Mutating a minibinder against an actinomycete 8-oxo-dGTP diphosphatase

A leucine on a surface strand marks the binding site on this target, the 8-oxo-dGTP diphosphatase of Actinomycetes. Around it lie a glycine-rich turn and several aspartates.

Target sequence: MISANHLRGLEQEAAADGIDRLVVGAVIRNQGNVLLLERPVDDFMGGIWELPSGKVEPGEKLDAALAREVAEETGLTIETITSYLGHFDYLGGSGSLRRQLNFAITVGSTEPVILTEHVSYQWASLDGKLPVTDSVREVLRSVS

Starting binder, 71 residues: MTYEEYFRGLIERAKELMREGATFEELQRRERLTRALAREQFGTDDPEFLRLFNAAFEAWADLVRAHFRNR

Predicted structure:
């Protein structure tokens, strides 16, 4: 569905914008619900949920990074990258400027979900108020 | 990460970019994006935040001007 030329264009745009690190995020649907992962508690409050996502490694293509991160974080195997859903930027440590590129994808199977770094997961309904950041909420609005 | 930690790193990142050959236009574009995101991500009416925010971006501008003064 998404072309290699489109992915190259996204990389080129990020470089032109001075982005230090690319991150890829996946919107995975199961019967209208979306897969969200609960972040490990870095403080006592926990409760932030996010898309399966991770940093693109040096020299790694976007589609390879997406497949790797989805497999590592969820145990699921990407079947198709269907569309690009836009990006959001955020500041990381040491003056880092990061861009998360978000994609709608399909998987060969939605189970089992096997976590490595996250506390829990859920197939969340898009009809409710999700405990996600505003940036993630905007991405999810684009697929509902 | 606190905004103090972020702003401390900002100046060192500017120096790294100049050593790596960043152009004047690239540094101006980065300043605009970073300023907007810092305001959105860390923004507050706290006078200390406002002081550090303004000082950091003034220092950035001074570094860029000094770097390109003789080019």
């Amino acid at each position: 569905m998404i072309s290699a030329n489109h992915l190259r264009g996204l990389e080129q745009e990020a470089a032109a914008d001075g982005i230090d690190r690319l991150v890829v995020g996946a919107v995975i649907r199961n019967q209208g619900n979306v897969l969200l992962l609960e972040r490990p508690v870095d403080d006592f409050m926990g409760g932030i949920w996010e898309l399966p996502s991770g940093k693109v490694e040096p020299g790694e293509k976007l589609d390879a990074a997406l497949a790797r991160e989805v497999a590592e974080e969820t145990g699921l195997t990407i079947e198709t990258i269907t569309s690009y859903l836009g990006h959001f930027d955020y500041l990381g440590g040491s003056g880092s400027l990061r861009r998360q590129l978000n994609f709608a994808i399909t998987v060969g199977s939605t189970e089992p979900v096997i976590l490595t770094e996250h506390v829990s997961y859920q197939w969340a309904s898009l009809d409710g108020k999700l405990p996600v950041t505003d940036s993630v909420r905007e991405v999810l609005r684009s697929v509902s | 990460m606190t905004y103090e930690e972020y702003f401390r790193g900002l100046i060192e990142r500017a120096k790294e970019l100049m050593r790596e050959g960043a152009t004047f236009e690239e540094l101006q574009r980065r300043e605009r994006l970073t300023r907007a995101l810092a305001r959105e991500q860390f923004g507050t009416d706290d006078p200390e935040f406002l002081r550090l925010f303004n000082a950091a971006f003034e220092a950035w501008a001074d570094l860029v001007r000094a770097h390109f003064r003789n080019r």

Helices 1 and 2 of the binder face that leucine, target L91, and its surroundings. All structures and outcomes here are computed from a model, so they are plausible but have not been measured. Each trial makes mutations in the baseline, the best binder so far. Residues belong to the binder unless assigned to the target.

Trial 1. Helix 2 takes A to Q at position 38 and F to Y at position 42, where both original residues only graze target L91. Computed binding goes down sharply, and the model finds no reliable placement. Larger, more polar groups may fit poorly here, though such faint contacts explain little.

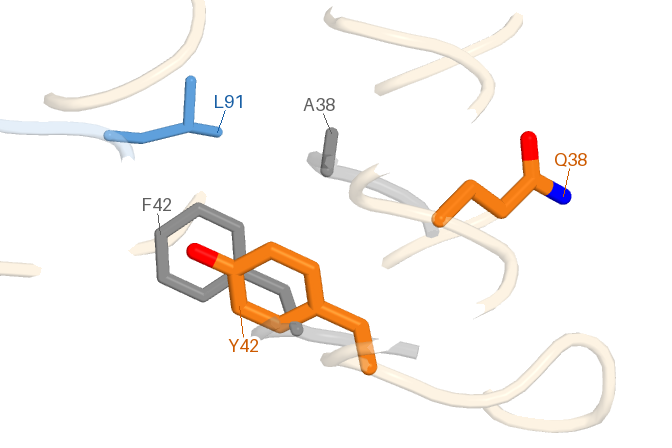
A to Q at position 38 and F to Y at position 42 near target L91, overlaid on the earlier pose, with old side chains gray, new ones orange and target residues blue. In every panel, a dashed line is a polar contact in that particular model; the discussion ignores those that don't recur across predictions.

Trial 2. The mutations are L to S at position 10 and R to L at position 30. On helix 1, L10 brushes target G95. On helix 2, R30 forms a salt bridge with target D20, hydrogen-bonds to the backbone of target G18 and G95, and rests against target L97. The variant comes out far behind in the prediction, without a dependable pose. Leucine cannot reproduce arginine's polar bonds, a likely cost, though the serine may contribute.

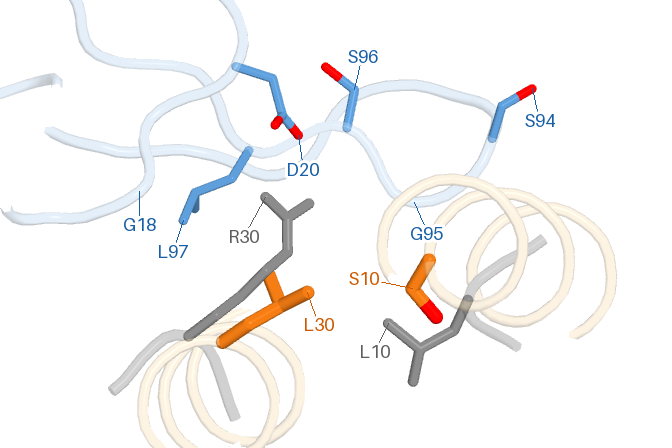
L to S at position 10 and R to L at position 30, overlaid on the earlier pose near target D20 and G95.

Trial 3. R to N at position 30 replaces a partner of target D20, while L to Y at position 37 alters a helix 2 residue lying against target D89 and L91. The pair is predicted to be strongly deleterious, and docking becomes uncertain. Asparagine may be too short, tyrosine too bulky, or both.

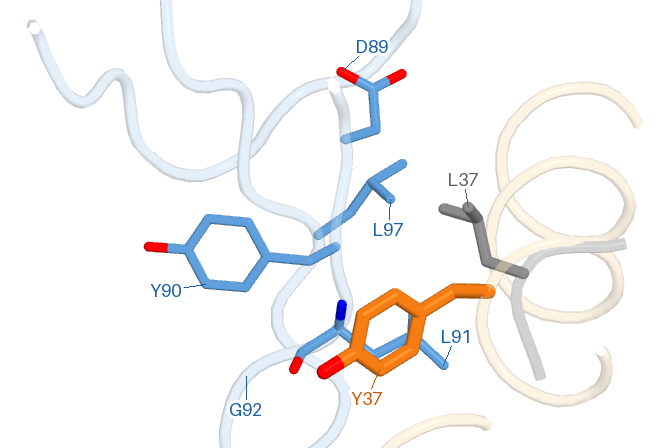
L to Y at position 37, overlaid on the earlier pose near target D89 and L91.

Trial 4. Helix 2 receives R to A at position 29, T to S at position 34 and Q to D at position 41. R29 pairs with target D17, T34 grazes target L91, and Q41 lies against that leucine and hydrogen-bonds to its backbone. Computed binding drops steeply, leaving no trustworthy pose. One possible cause is that aspartate lacks glutamine's reach and its hydrogen-bond donor.

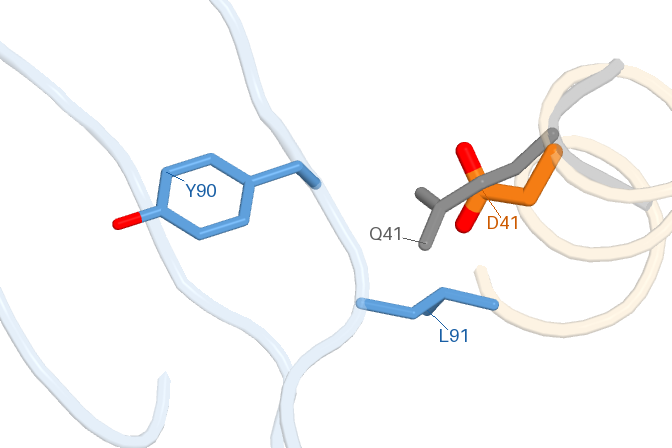
Q to D at position 41, overlaid on the earlier pose near target Y90 and L91.

Trial 5. R to A at position 13, on helix 1, accompanies R to N at position 30. Both arginines form salt bridges with target D20. In the prediction this design falls far behind and cannot be placed reliably, probably because the aspartate loses both positive partners.

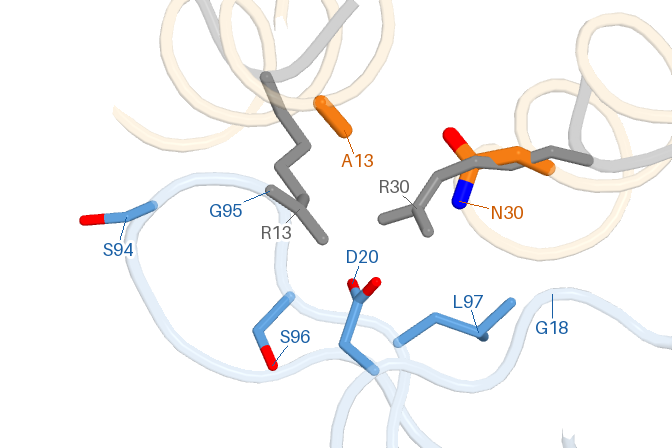
R to A at position 13 and R to N at position 30, overlaid on the earlier pose near target D20.

Trial 6. This trial combines Y to V at position 6, R to E at position 30 and Q to G at position 41. Y6, on helix 1, leans on target L91 and G95; R30 and Q41 engage target D20 and L91, respectively. The predicted effect is severely deleterious, with no clear docking. Glutamate may repel target D20, and glycine both removes a side chain and tends to loosen helices.

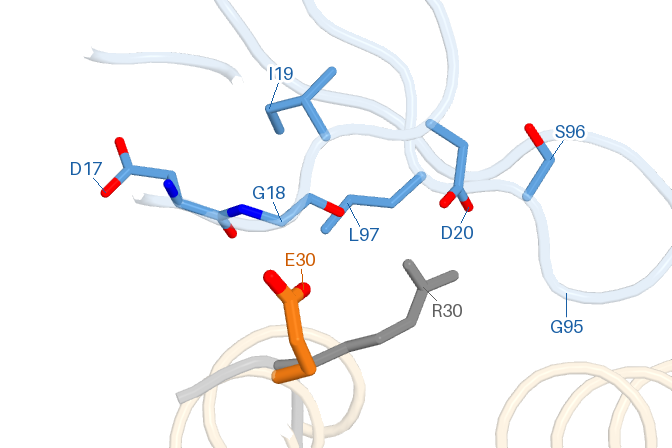
R to E at position 30, overlaid on the earlier pose near target D17 and D20.

Trial 7. The mutations are G to A at position 9, on helix 1, and L to R at position 33, on helix 2. G9 skims target S94 and G95, and L33 skims target D17 and L97. Computed binding goes up, making this the baseline. A9 sits against target S94, while R33 hydrogen-bonds to the backbone of target D17 and forms a salt bridge with target D89. L10 also settles against target G95, and Q41 against target Y90. Together these gains apparently outweigh placing R33 near the positive charge of target R99.

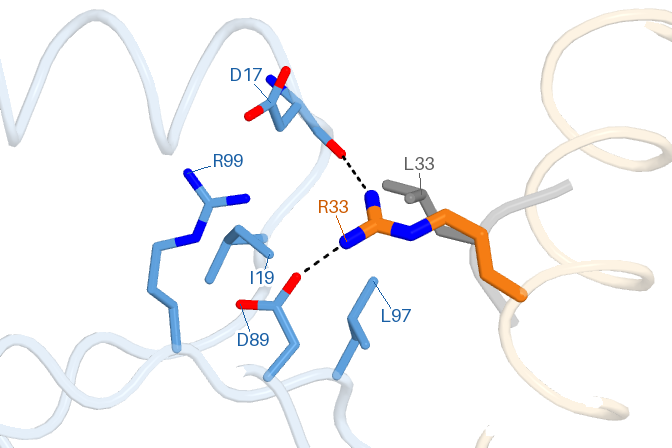
L to R at position 33, with target D17, D89 and R99.

Trial 8. R to W at position 33 replaces the partner of target D17 and D89, and F to Y at position 42 alters a ring that now meets target F44. The variant comes out behind in the prediction. Y42 keeps that contact, and W33 lies across target D17, I19, D89 and L97. This packing seems a poor substitute for charge and hydrogen bonding between two aspartates.

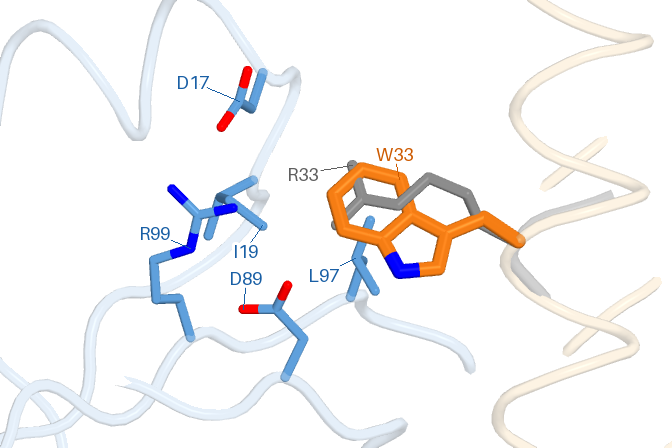
R to W at position 33, with target D17, I19, D89 and L97.

Trial 9. Y to Q at position 6 joins A to S at position 9 and L to D at position 37. In the baseline, Y6 contacts target F44 and L91, A9 meets target S94, and L37 covers target D89, Y90 and L91. Computed binding falls heavily, and no convincing pose emerges. All three mutations add polarity, and D37 would plausibly repel target D89.

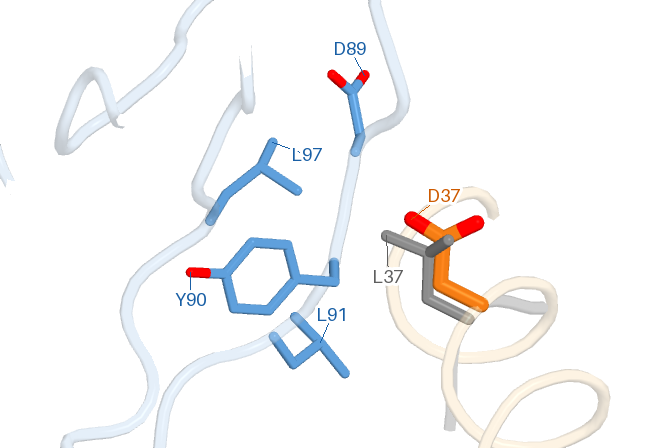
L to D at position 37, overlaid on the earlier pose near target D89, Y90 and L91.

Trial 10. Helix 2 takes R to K at position 33, L to E at position 37 and F to V at position 42. R33 and L37 both contact target D89, and F42 meets target F44. The set is predicted to be highly deleterious, with the placement unresolved. An acid beside target D89 is again a suspect, although its effect is not isolated.

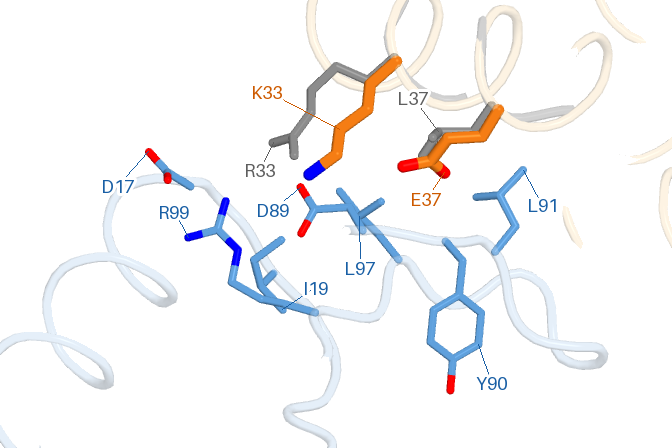
R to K at position 33 and L to E at position 37, overlaid on the earlier pose near target D89.

Trial 11. The mutations are Y to R at position 6, R to K at position 33 and A to E at position 38. Y6 touches target F44 and L91, R33 links target D17 and D89, and A38 grazes target L91. Computed binding goes down. R6 finds no lasting partner, and E38 remains peripheral. K33 keeps the salt bridge and lies against target L97, but loses the backbone hydrogen bond, which may explain part of the decline.

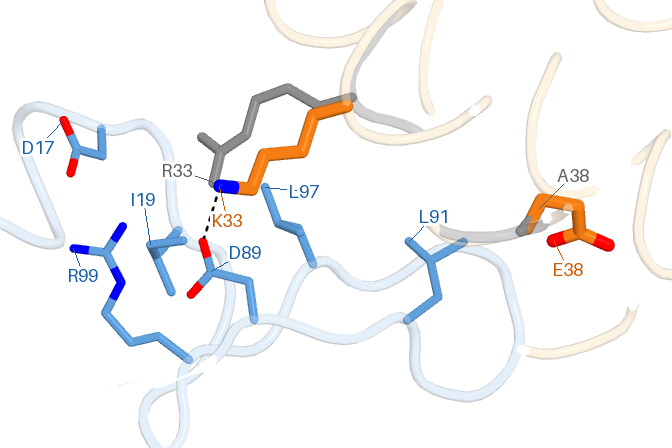
R to K at position 33 and A to E at position 38, with target D17, D89 and L91.

Trial 12. R to Y at position 13 comes with Q to F at position 41. R13 contacts target D20 and G95, while Q41 contacts target Y90 and L91. The prediction puts the variant far behind, with no secure pose. The rings probably cannot replace the salt bridge and backbone hydrogen bond of the original residues.

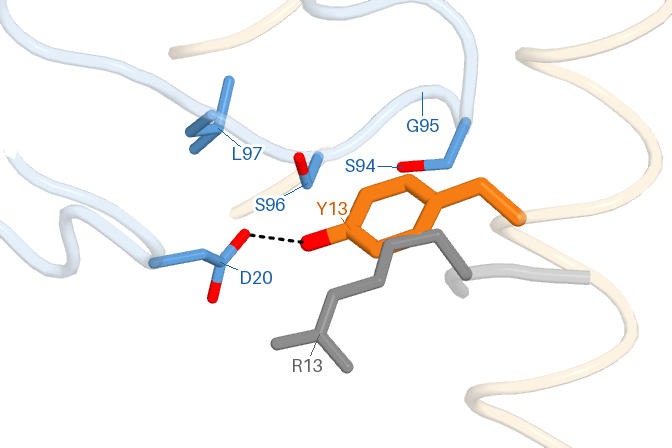
R to Y at position 13, with target D20 and G95.

Trial 13. L to I at position 10 and T to V at position 34 alter residues resting on target G95 and L91, respectively. The pair is predicted to be beneficial and is carried forward. Both positions keep their partners. Elsewhere, Y6 gains packing with target G95, R13 with target D20 and R33 with target L97, which R30 leaves. A subtle reseating may be responsible, but neither mutation can be credited alone.

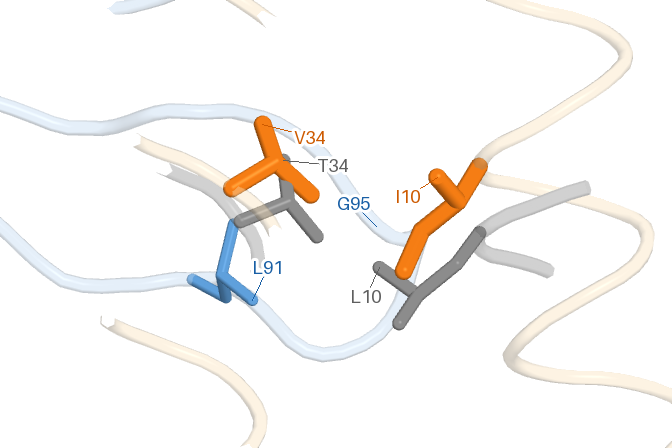
L to I at position 10 and T to V at position 34, with target L91 and G95.

Trial 14. This variant carries Y to S at position 6, A to I at position 38 and Q to D at position 41. Y6 now touches target L91, G93 and G95 and hydrogen-bonds to the backbone of target G92. A38 brushes target L91, and Q41 bonds to its backbone. Computed binding goes far down, and the pose is uncertain. As in trial 4, an aspartate at position 41 may fail to hold the target strand.

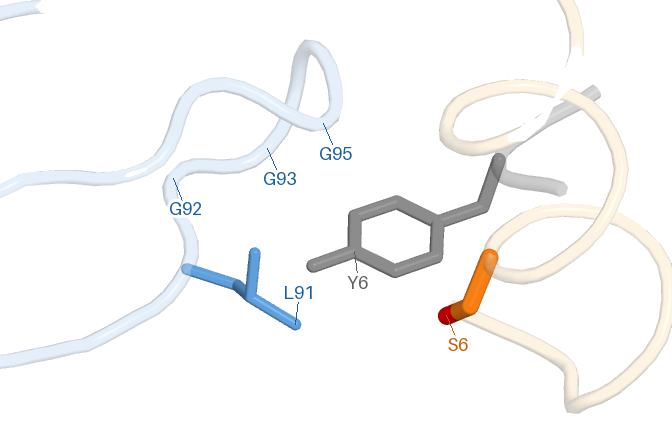
Y to S at position 6, with target L91, G92, G93 and G95.

Trial 15. Y to M at position 6 is combined with I to L at position 10 and V to N at position 34. Y6 lies along the target's glycine-rich turn, I10 against target G95 and V34 against target L91. The design comes out behind in the prediction. L10 reaches target L91 and G95, but M6 has no stable contact and N34 scarcely meets target L91. Poorer overall packing around that leucine is one possible cause.

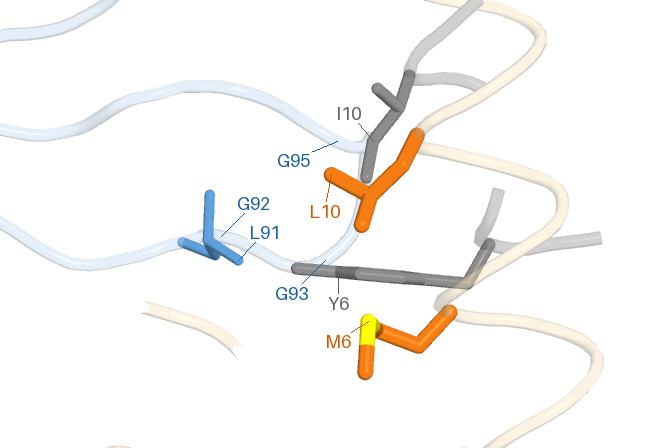
Y to M at position 6 and I to L at position 10, with target L91 and G95.

Trial 16. The mutations are I to V at position 10, R to W at position 30 and L to V at position 37. I10 meets target G95, R30 bonds to target G18 and D20, and L37 spans target D89 to L91. A large drop in computed binding follows, without a credible pose. Tryptophan cannot form the salt bridge, and the shorter valines may leave gaps.

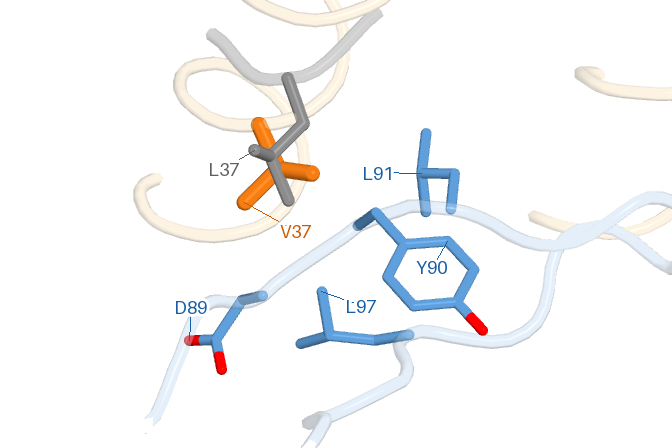
L to V at position 37, with target D89, Y90 and L91.

Trial 17. R to K at position 13 changes a partner of target D20, while L to Y at position 37 and Q to V at position 41 change residues covering target Y90 and L91. Together they are predicted to be strongly deleterious, and docking is unresolved. Lysine preserves the charge, so disrupted contact with the target strand is a reasonable, unproven explanation.

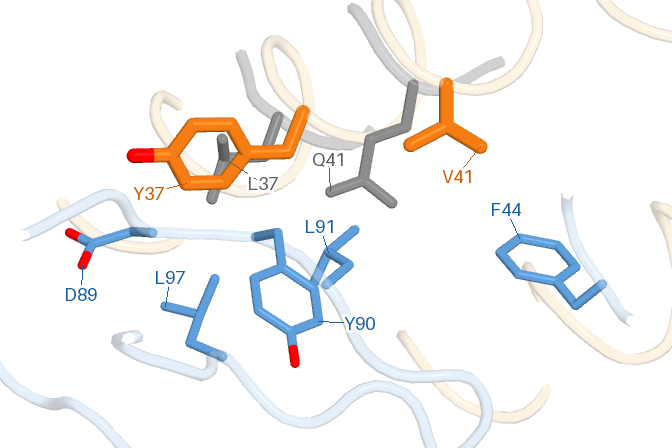
L to Y at position 37 and Q to V at position 41, with target D89, Y90 and L91.

Trial 18. This trial makes R to E at position 13, R to K at position 30 and Q to F at position 41. The arginines pair with target D20, and Q41 bonds to the backbone of target L91. The variant lands far behind in the prediction, with no reliable placement. E13 probably repels the aspartate, and the F41 side chain cannot hydrogen-bond.

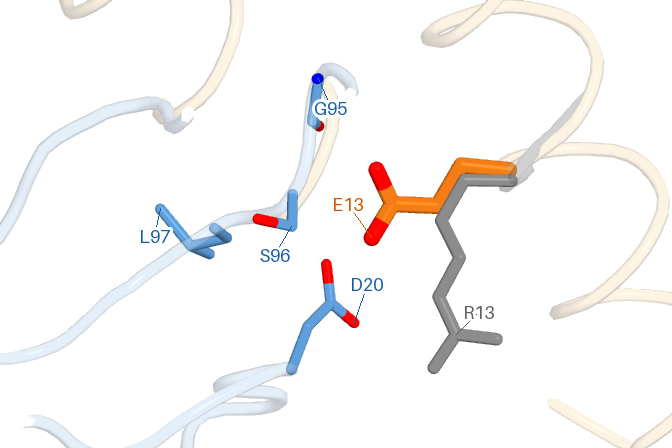
R to E at position 13, overlaid on the earlier pose near target D20.

Trial 19. The mutations are Y to K at position 6, V to T at position 34 and A to G at position 61. Y6 contacts target L91 and the adjoining turn, V34 rests on the same leucine, and A61, on helix 3, has no regular target contact. Computed binding goes up, and the variant becomes the baseline. K6 only brushes target F44, T34 stays against target L91, and G61 remains without a partner. A9, R13 and R30 regain packing with target S94, G95 and L97, respectively. However, R13 loses packing with target D20, and R30 its hydrogen bond to target G18. These mixed changes do not clearly explain the gain.

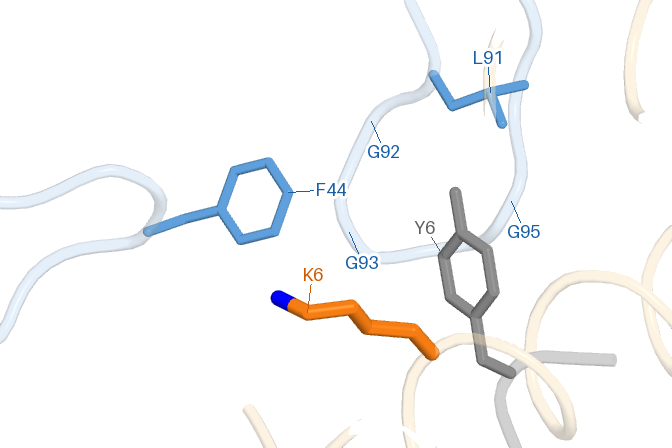
Y to K at position 6, with target F44, L91 and G92.

The best design is that of trial 19, which comes out far ahead of the start in the prediction and has a confidently modelled interface. It retains A9 and R33 from trial 7, I10 from trial 13, and K6 and G61 from trial 19, with position 34 back at threonine.

Final binder: MTYEEKFRAIIERAKELMREGATFEELQRRERRTRALAREQFGTDDPEFLRLFNAAFEAWGDLVRAHFRNR

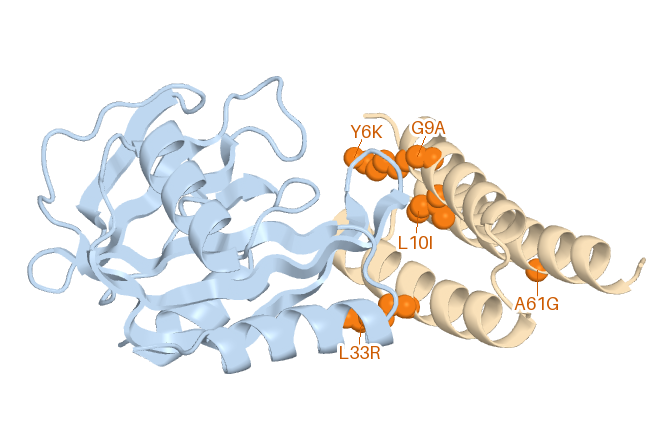
The final complex, with the target pale blue, the binder pale orange and side chains that differ from the start as orange spheres.

The predictions favor a binder that meets the target's aspartates with arginines: R13 and R30 for target D20, and R33 for target D89. Along the strand bearing target L91, they favor leucine at position 37 for nonpolar packing, glutamine at position 41 for a backbone hydrogen bond, and a compact threonine or valine at position 34. A small alanine at position 9 fits against target S94, while position 6 need not be aromatic.

Because every trial combines mutations, these preferences are inferences. Within that limit, the predictions argue against removing or reversing the positive charges facing target D20, replacing R33 with lysine or tryptophan, and putting acids or aromatic rings at positions 37 and 41.